Scientist: This site on a bacterial flavin reductase domain FMN-binding protein mixes hydrophobic side chains with charges and backbone groups. How does a nanobody cover the greasy parts while giving the polar ones partners?

The target: MLKVIKPEAILDNPFKLIGKDQMLITACTKKISDDGNIITGRPNTMTANWGGLGVLWNKNVATVYIRPSRYTKEIIDETDTFSLSFLPERYKTALDYCGCHSGRNEDKFRATKLDVEYMNGTPWIKQARLVLFCQKLYSQELDSFKFVEEKVCNQFYRKNDFHTIYIGEITKVLAESRDLK

The starting nanobody: EVQLLESGGGEVQPGGSLRLSCAASGFTISRYFVSWYRQAPGKQREWVSIILSDGQTGYAESVKGRFTISRDNAKNTLYLQMSSLRAEDTAVYYCARLTETFYYVVTAKDFAYWGQGTLVTVKP

Here is the predicted structure of the unmutated complex.
């Protein structure tokens, strides 16, 4: 069962949490219908293993990186919020799938049997043990002229497909009670 | 605790203007979908206007061009500026906040937090 906690109560080591366990970045657009109903666009998710947790502008923030080719980038650029879902290890196959397939051409949730729920119009993954809800504060494409270590640019951006950095304020955290101490 | 408190209602002549306010507490108004509804005597509650967390706005056809929804994030307050008021605008006006939903479509049934309302009377 997931409970609301403060970001400061997160006990996970971020290097393992993000870099080893990986996360699902999930977002959708939203529109107001002529009848005053709110219609969300189809949610999409992608697997990511680069990111950060920290403090900036006196806010608890998460940082994520998204390449221009990812369908999720189109969605996250047209909405104000996104979620980061961290799943138990038994879902590793689902994470691999979401990292290797584009939601542009398929419904990844159907393919992986992952369930989507919504918090204030922000989609998140029900199977998660930890969820961070983020409101975008800042985005910037990495600038090729700003690489101090040129090898990094040459190794990861030979196709000029620079990641965009997204910094989001963490506005709510859901965690399994066994993950609390 | 989530609370919504409407104010600014009153009696006005046809063609007149009023500004309604909804003071929110227990949540940050800019992070939620917030809406105005109204209920005339003997009628069902009807949607008037909505503002989404990203700033998108929507209006019922009957008020489009006459009413403007806005918010002041520093005061945590929602507003409805009403102009060119007509007799059919007479109603109790409520502000409301969306609860969490698991739908592609969010409707009035998904608004769980309501204020007590403020009466607007437009003289015939």
């Amino acid at each position: 069962m997931l409970k609301v906690i403060k970001p400061e109560a997160i006990l996970d080591n971020p290097f393992k949490l993000i870099g080893k366990d990986q996360m699902l970045i999930t977002a959708c657009t939203k529109k107001i219908s002529d009848d005053g109903n709110i219609i969300t666009g189809r949610p999409n998710t992608m697997t990511a293993n680069w990111g950060g947790l920290g403090v900036l502008w006196n806010k608890n923030v998460a940082t994520v990186y998204i390449r221009p080719s990812r369908y999720t980038k189109e969605i996250i650029d047209e909405t104000d919020t996104f979620s980061l879902s961290f799943l138990p290890e038994r879902y590793k196959t689902a994470l691999d799938y979401c990292g290797c397939h584009s939601g542009r051409n398929e419904d990844k949730f159907r393919a992986t049997k992952l369930d989507v729920e919504y918090m204030n119009g922000t989609p998140w993954i029900k199977q998660a043990r930890l969820v961070l809800f983020c409101q975008k504060l800042y985005s910037q494409e990495l600038d090729s002229f700003k690489f101090v270590e040129e090898k990094v640019c040459n190794q990861f951006y030979r196709k000029n497909d620079f990641h965009t950095i997204y910094i989001g304020e963490i506005t709510k955290v859901l965690a399994e009670s066994r993950d609390l101490k | 605790e989530v609370q919504l408190l409407e104010s600014g209602g009153g009696e006005v002549q046809p063609g007149g203007s009023l500004r309604l306010s909804c003071a929110a507490s227990g949540f940050t108004i800019s992070r939620y979908f917030v809406s105005w509804y109204r209920q005339a005597p003997g009628k069902q509650r009807e949607w008037v206007s909505i503002i989404l967390s990203d700033g998108q706005t929507g209006y019922a056809e009957s008020v489009k061009g006459r009413f403007t929804i806005s918010r002041d994030n520093a005061k945590n307050t929602l507003y409805l500026q009403m102009s060119s008021l007509r007799a059919e605008d007479t109603a109790v006006y409520y502000c409301a906040r969306l609860t969490e939903t698991f739908y592609y479509v969010v409707t009035a049934k998904d608004f769980a937090y309501w204020g007590q309302g403020t009466l607007v009377t437009v003289k015939p």

Colleague: At the start, binder F33, I50, L52 and V106 gather around target I38, with I50 and L52 also covering target I32. CDR1 reaches target E169, CDR2 meets target D80, and CDR3 lies against target Y118 and M119. Numbering is sequential along each chain, with no antibody scheme. All structures and outcomes here are computed, and none has been checked by experiment.

Scientist: What does R31S do in the binder's CDR1?

Colleague: The mutant ranks lower. R31 forms a salt bridge with target E169 and rests on target T171. Serine is short and uncharged, so it probably gives up both, though the mutant has no reliable predicted placement.

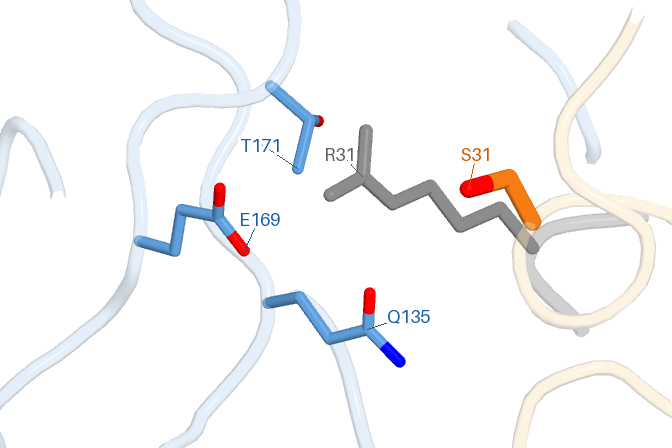
R31S beside target Q135, E169 and T171, with the old side chain gray, the new one orange and target residues blue. These views use one predicted model apiece and draw its polar contacts as dashes; the discussion ignores those that don't recur across predictions.

Scientist: And S53T together with T101S?

Colleague: The pair is predicted to be beneficial, giving a new working design. Binder residue 53 keeps its hydrogen bond to target D80, and residue 101 still only grazes target Y118. Elsewhere, binder Y104 gains a backbone hydrogen bond to target T40. The edits may help indirectly, and neither can take sole credit.

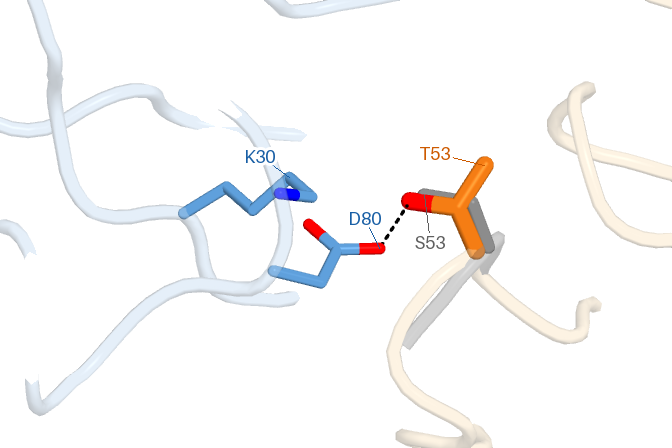
S53T near target K30 and D80.

Scientist: From there, what about I50L with T53D?

Colleague: That mutant is predicted to bind worse, and its position on the target is uncertain. Aspartate would put a negative charge where threonine hydrogen-bonds to acidic target D80, while leucine could fit differently against target I32 and I38. Either might be responsible.

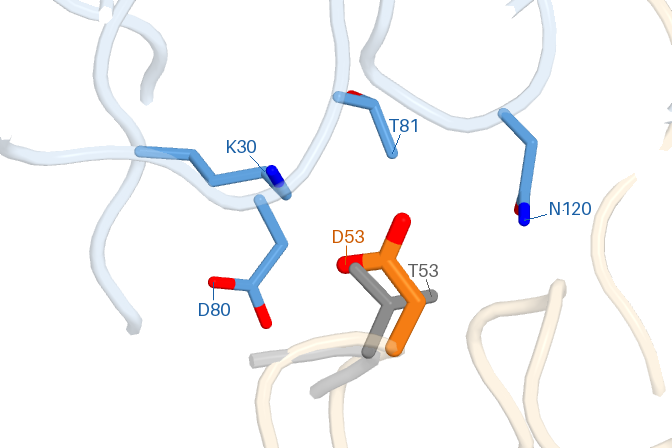
T53D with target K30, D80, T81 and N120.

Scientist: How do D54K and E100D fare?

Colleague: They rank far lower, with no dependable model of the complex. Binder D54 sits close to the like charge of target D80, so lysine looks attractive, but D54 also lies against that residue and makes a backbone hydrogen bond to it. Binder E100 meets target M119 and N120 and forms a salt bridge with target K172, which a shorter aspartate may struggle to reach.

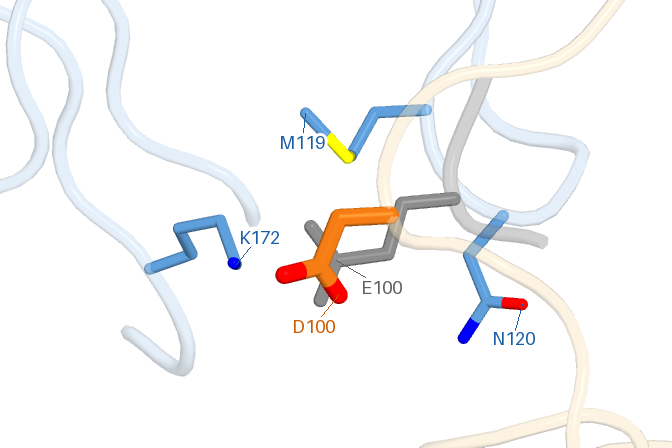
E100D near target M119, N120 and K172.

Scientist: What happens with V106I in CDR3?

Colleague: The modelled interaction gets much stronger, and the edit is carried forward. Isoleucine keeps valine's packing and backbone pairing with target I38, and also reaches target N120. Binder L98 now touches N120 and binder S101 makes backbone hydrogen bonds to it, replacing contacts from binder Y32, E100 and F102. One extra carbon seems to fill space and help reseat the loop.

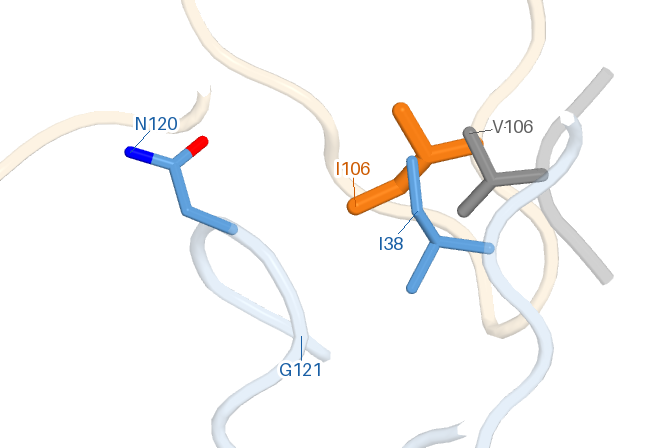
V106I among target I38, N120 and G121.

Scientist: What about T53Y?

Colleague: It is predicted to be deleterious. Threonine's hydrogen bond to target D80 gives way to a backbone one, and tyrosine spreads over target D80, T81 and Q135. Binder Q56 loses its bond to the backbone of target K30 and leans on target I32 instead. The added surface apparently fails to repay the disturbed polar contacts.

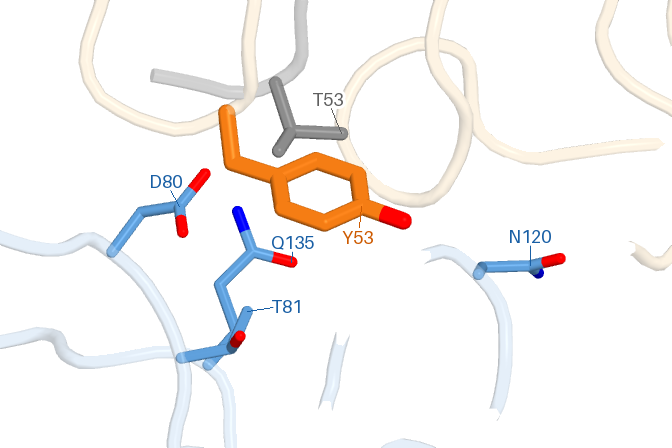
T53Y with target D80, T81, N120 and Q135.

Scientist: And D54Q paired with Y103I?

Colleague: Predicted binding is much worse, and no clear docking emerges. Glutamine removes the like charge beside target D80 but may disturb the close fit there. Binder Y103 only skims target Y118, though it could support the loop's shape. The contacts do not settle which edit matters.

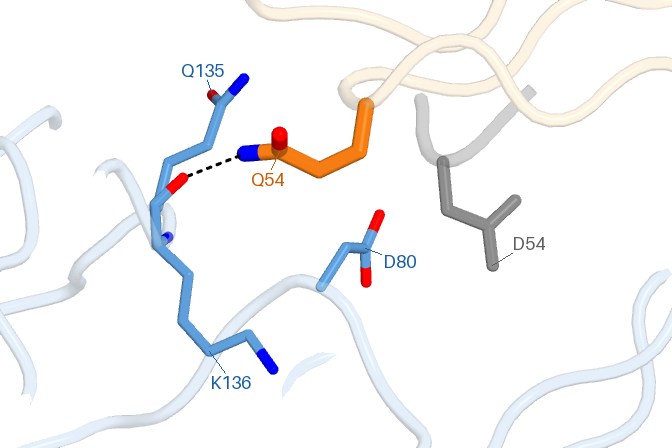
D54Q near target D80, Q135 and K136.

Scientist: How does R31N compare with the working design?

Colleague: It ranks lower. The salt bridge to target E169 disappears, and asparagine hardly reaches target Q135 and T171. As with serine, polarity alone seems a poor substitute for arginine's length and charge.

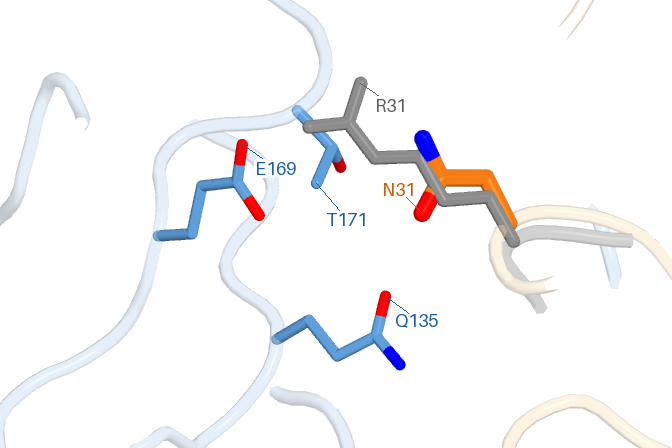
R31N beside target Q135, E169 and T171.

Scientist: What of S30T with R31P?

Colleague: The combination is predicted to be severely damaging. Binder residue 30 loses its faint touch on target Q135, and proline only brushes Q135, without arginine's contacts to target E169 and T171. Proline may also distort CDR1, but its effect cannot be separated from threonine's.

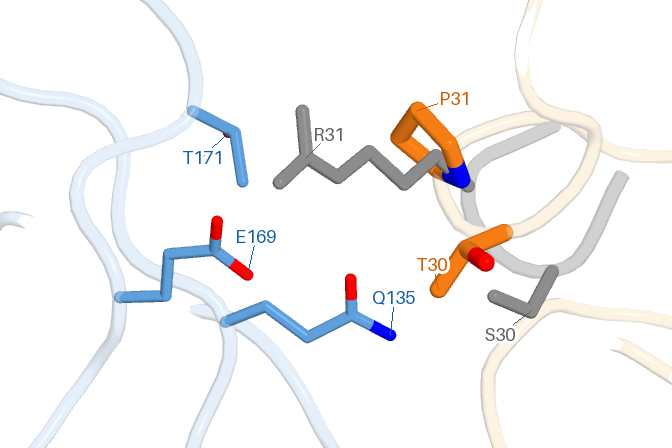
R31P and S30T with target Q135, E169 and T171.

Scientist: What does S101R do?

Colleague: The modelled interaction gets far weaker. Serine's backbone hydrogen bonds with target N120 vanish, and arginine makes only glancing contact with target Y118 and M119. Binder I106 also leaves N120, while new packing elsewhere, including binder Y32 on N120, does not compensate. A small side chain probably lets this backbone approach the target.

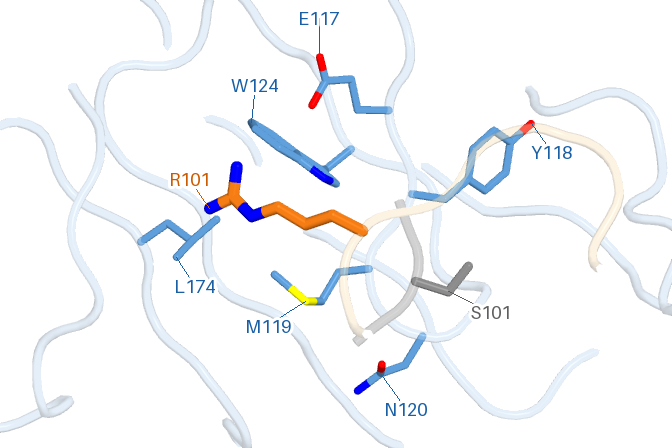
S101R amid target Y118, M119, N120 and nearby residues.

Scientist: And Q56S with I106N?

Colleague: This mutant ranks far below the working design. Serine loses glutamine's hydrogen bond to the backbone of target K30. Asparagine gives up target I38 and N120, scarcely meeting target N37, and binder L98 and S101 let go of N120 too. A polar amide plausibly suits this hydrophobic spot poorly, although both edits remove contacts.

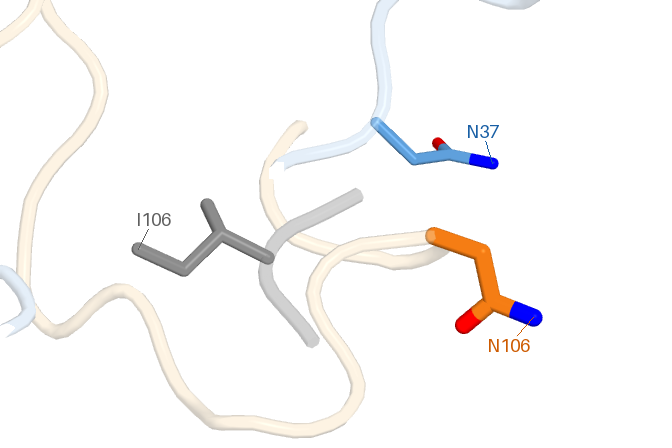
I106N near target N37, with the old binder overlaid on the new pose.

Scientist: How about L52V and S101Q?

Colleague: Together they are predicted to be strongly deleterious, leaving the binding geometry unresolved. Valine has less reach than leucine toward target I32 and I38, and glutamine might crowd the backbone pairing with target N120. Both explanations are inferences from the old contacts.

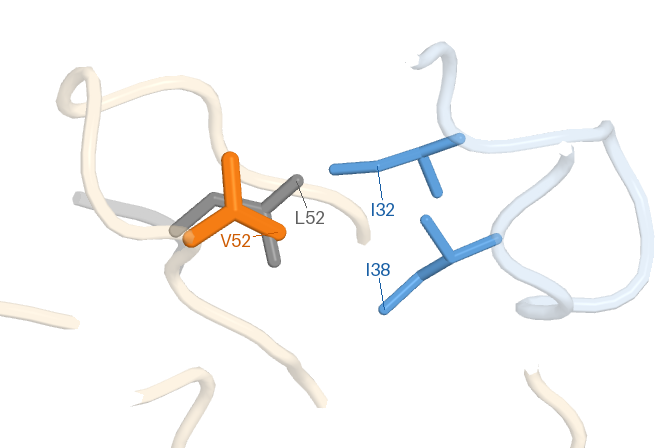
L52V beside target I32 and I38.

Scientist: What do D54K and E100D do now that the binder carries I106?

Colleague: They again rank far lower, without a trustworthy placement. Here binder E100 contributes just its salt bridge to target K172, while D54 still sits against target D80. The rearranged CDR3 contacts evidently do not rescue the pair.

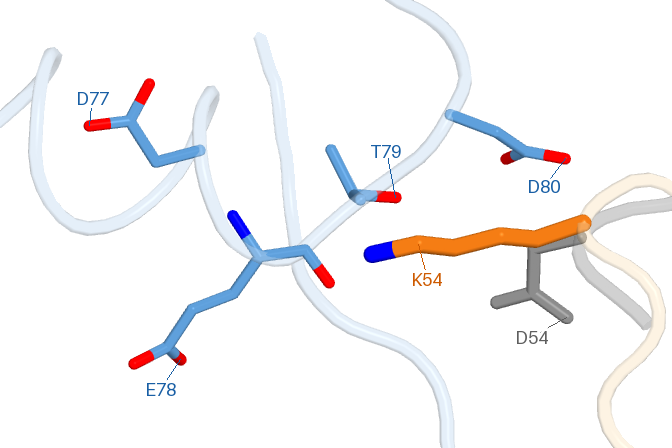
D54K near target D77, E78, T79 and D80.

Scientist: What about T99G with Y104P?

Colleague: The mutant is predicted to bind better and becomes the working design. Glycine, like threonine, only grazes target N120. Proline preserves tyrosine's backbone hydrogen bonding with target T40 and its packing against target Y118. These unchanged contacts do not explain the gain; flexible glycine and rigid proline may together favor the bound loop shape.

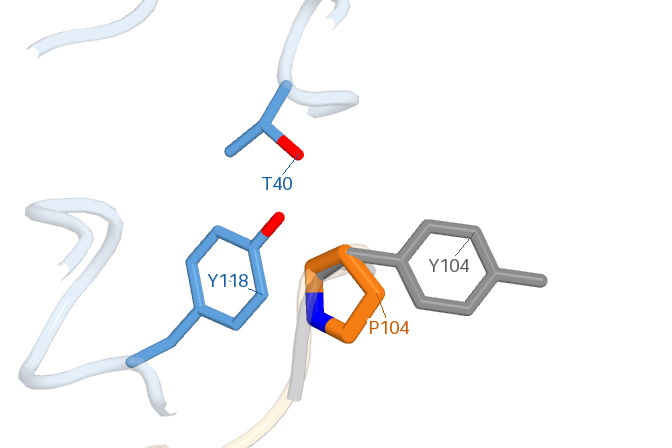
Y104P with target T40 and Y118.

Scientist: And P104Q on that background?

Colleague: It is predicted to be neutral, so proline stays. Glutamine makes the same contacts with target T40 and Y118. That suggests the backbone matters more than the side chain here, and argues against proline's rigidity being essential.

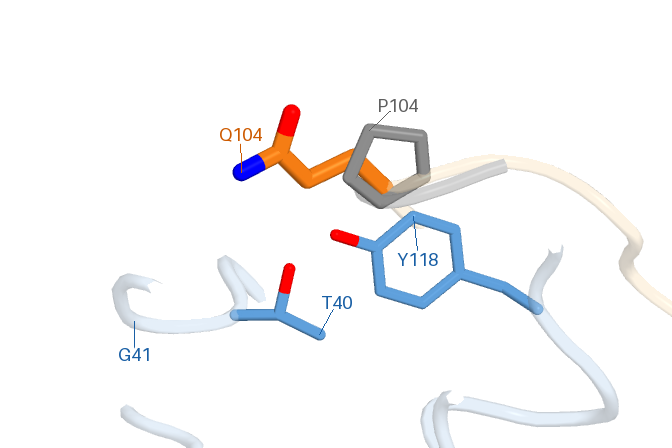
P104Q near target T40, G41 and Y118.

Scientist: What does I106Y give?

Colleague: A much weaker modelled interaction. Tyrosine retains the contacts with target I38 and N120, and adds packing and a hydrogen bond at target G121. However, binder S101 loses its backbone bonds to N120, which binder Y32 and F33 now touch. The ring probably takes up too much room for the loop to sit as before.

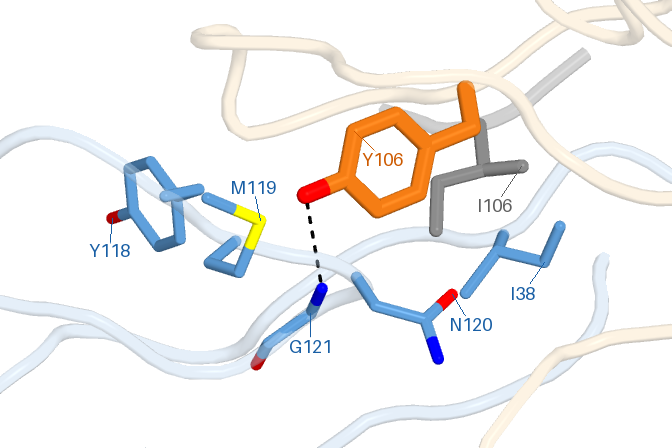
I106Y among target I38, Y118, M119, N120 and G121.

Scientist: Which design ranks highest overall?

Colleague: The one carrying S53T, T99G, T101S, Y104P and V106I. It ranks far above the start, with a confidently predicted interface.

Its sequence: EVQLLESGGGEVQPGGSLRLSCAASGFTISRYFVSWYRQAPGKQREWVSIILTDGQTGYAESVKGRFTISRDNAKNTLYLQMSSLRAEDTAVYYCARLGESFYPVITAKDFAYWGQGTLVTVKP

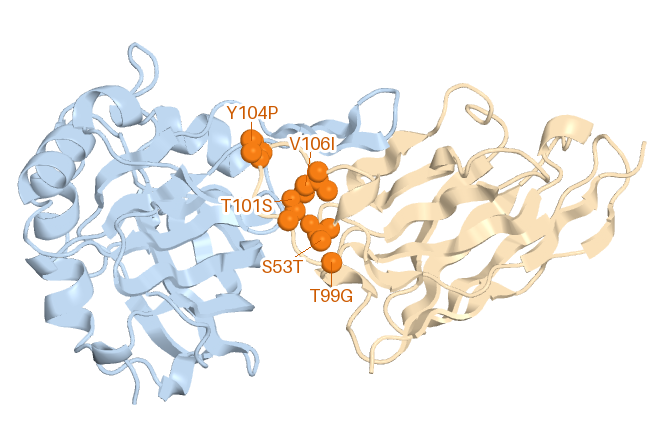
The whole final complex, with the target pale blue, the binder pale orange and side chains that differ from the start as orange spheres.

Scientist: So what does this target want from a binder?

Colleague: The predictions favor hydrophobic cover for target I32 and I38, supplied by binder F33, W47, I50, L52 and I106. The clearest preference is at 106, where isoleucine outranks both smaller valine and bulkier tyrosine. They also favor a small residue at binder 101, whose backbone pairs with target N120. Binder 104 bonds to target T40 through the backbone and accepts proline or glutamine.

Among the polar contacts, they favor a long, positive arginine at binder 31 for target E169 and a compact hydrogen-bonding residue at 53 for target D80. Binder D54, Q56 and E100 look worth keeping, although they, like I50 and L52, change only in paired edits. Avoid shortening 31 or adding bulk at 53, 101 or 106, and be wary of a polar residue at 106. In these models, extra contact is a poor trade when it displaces existing backbone hydrogen bonds.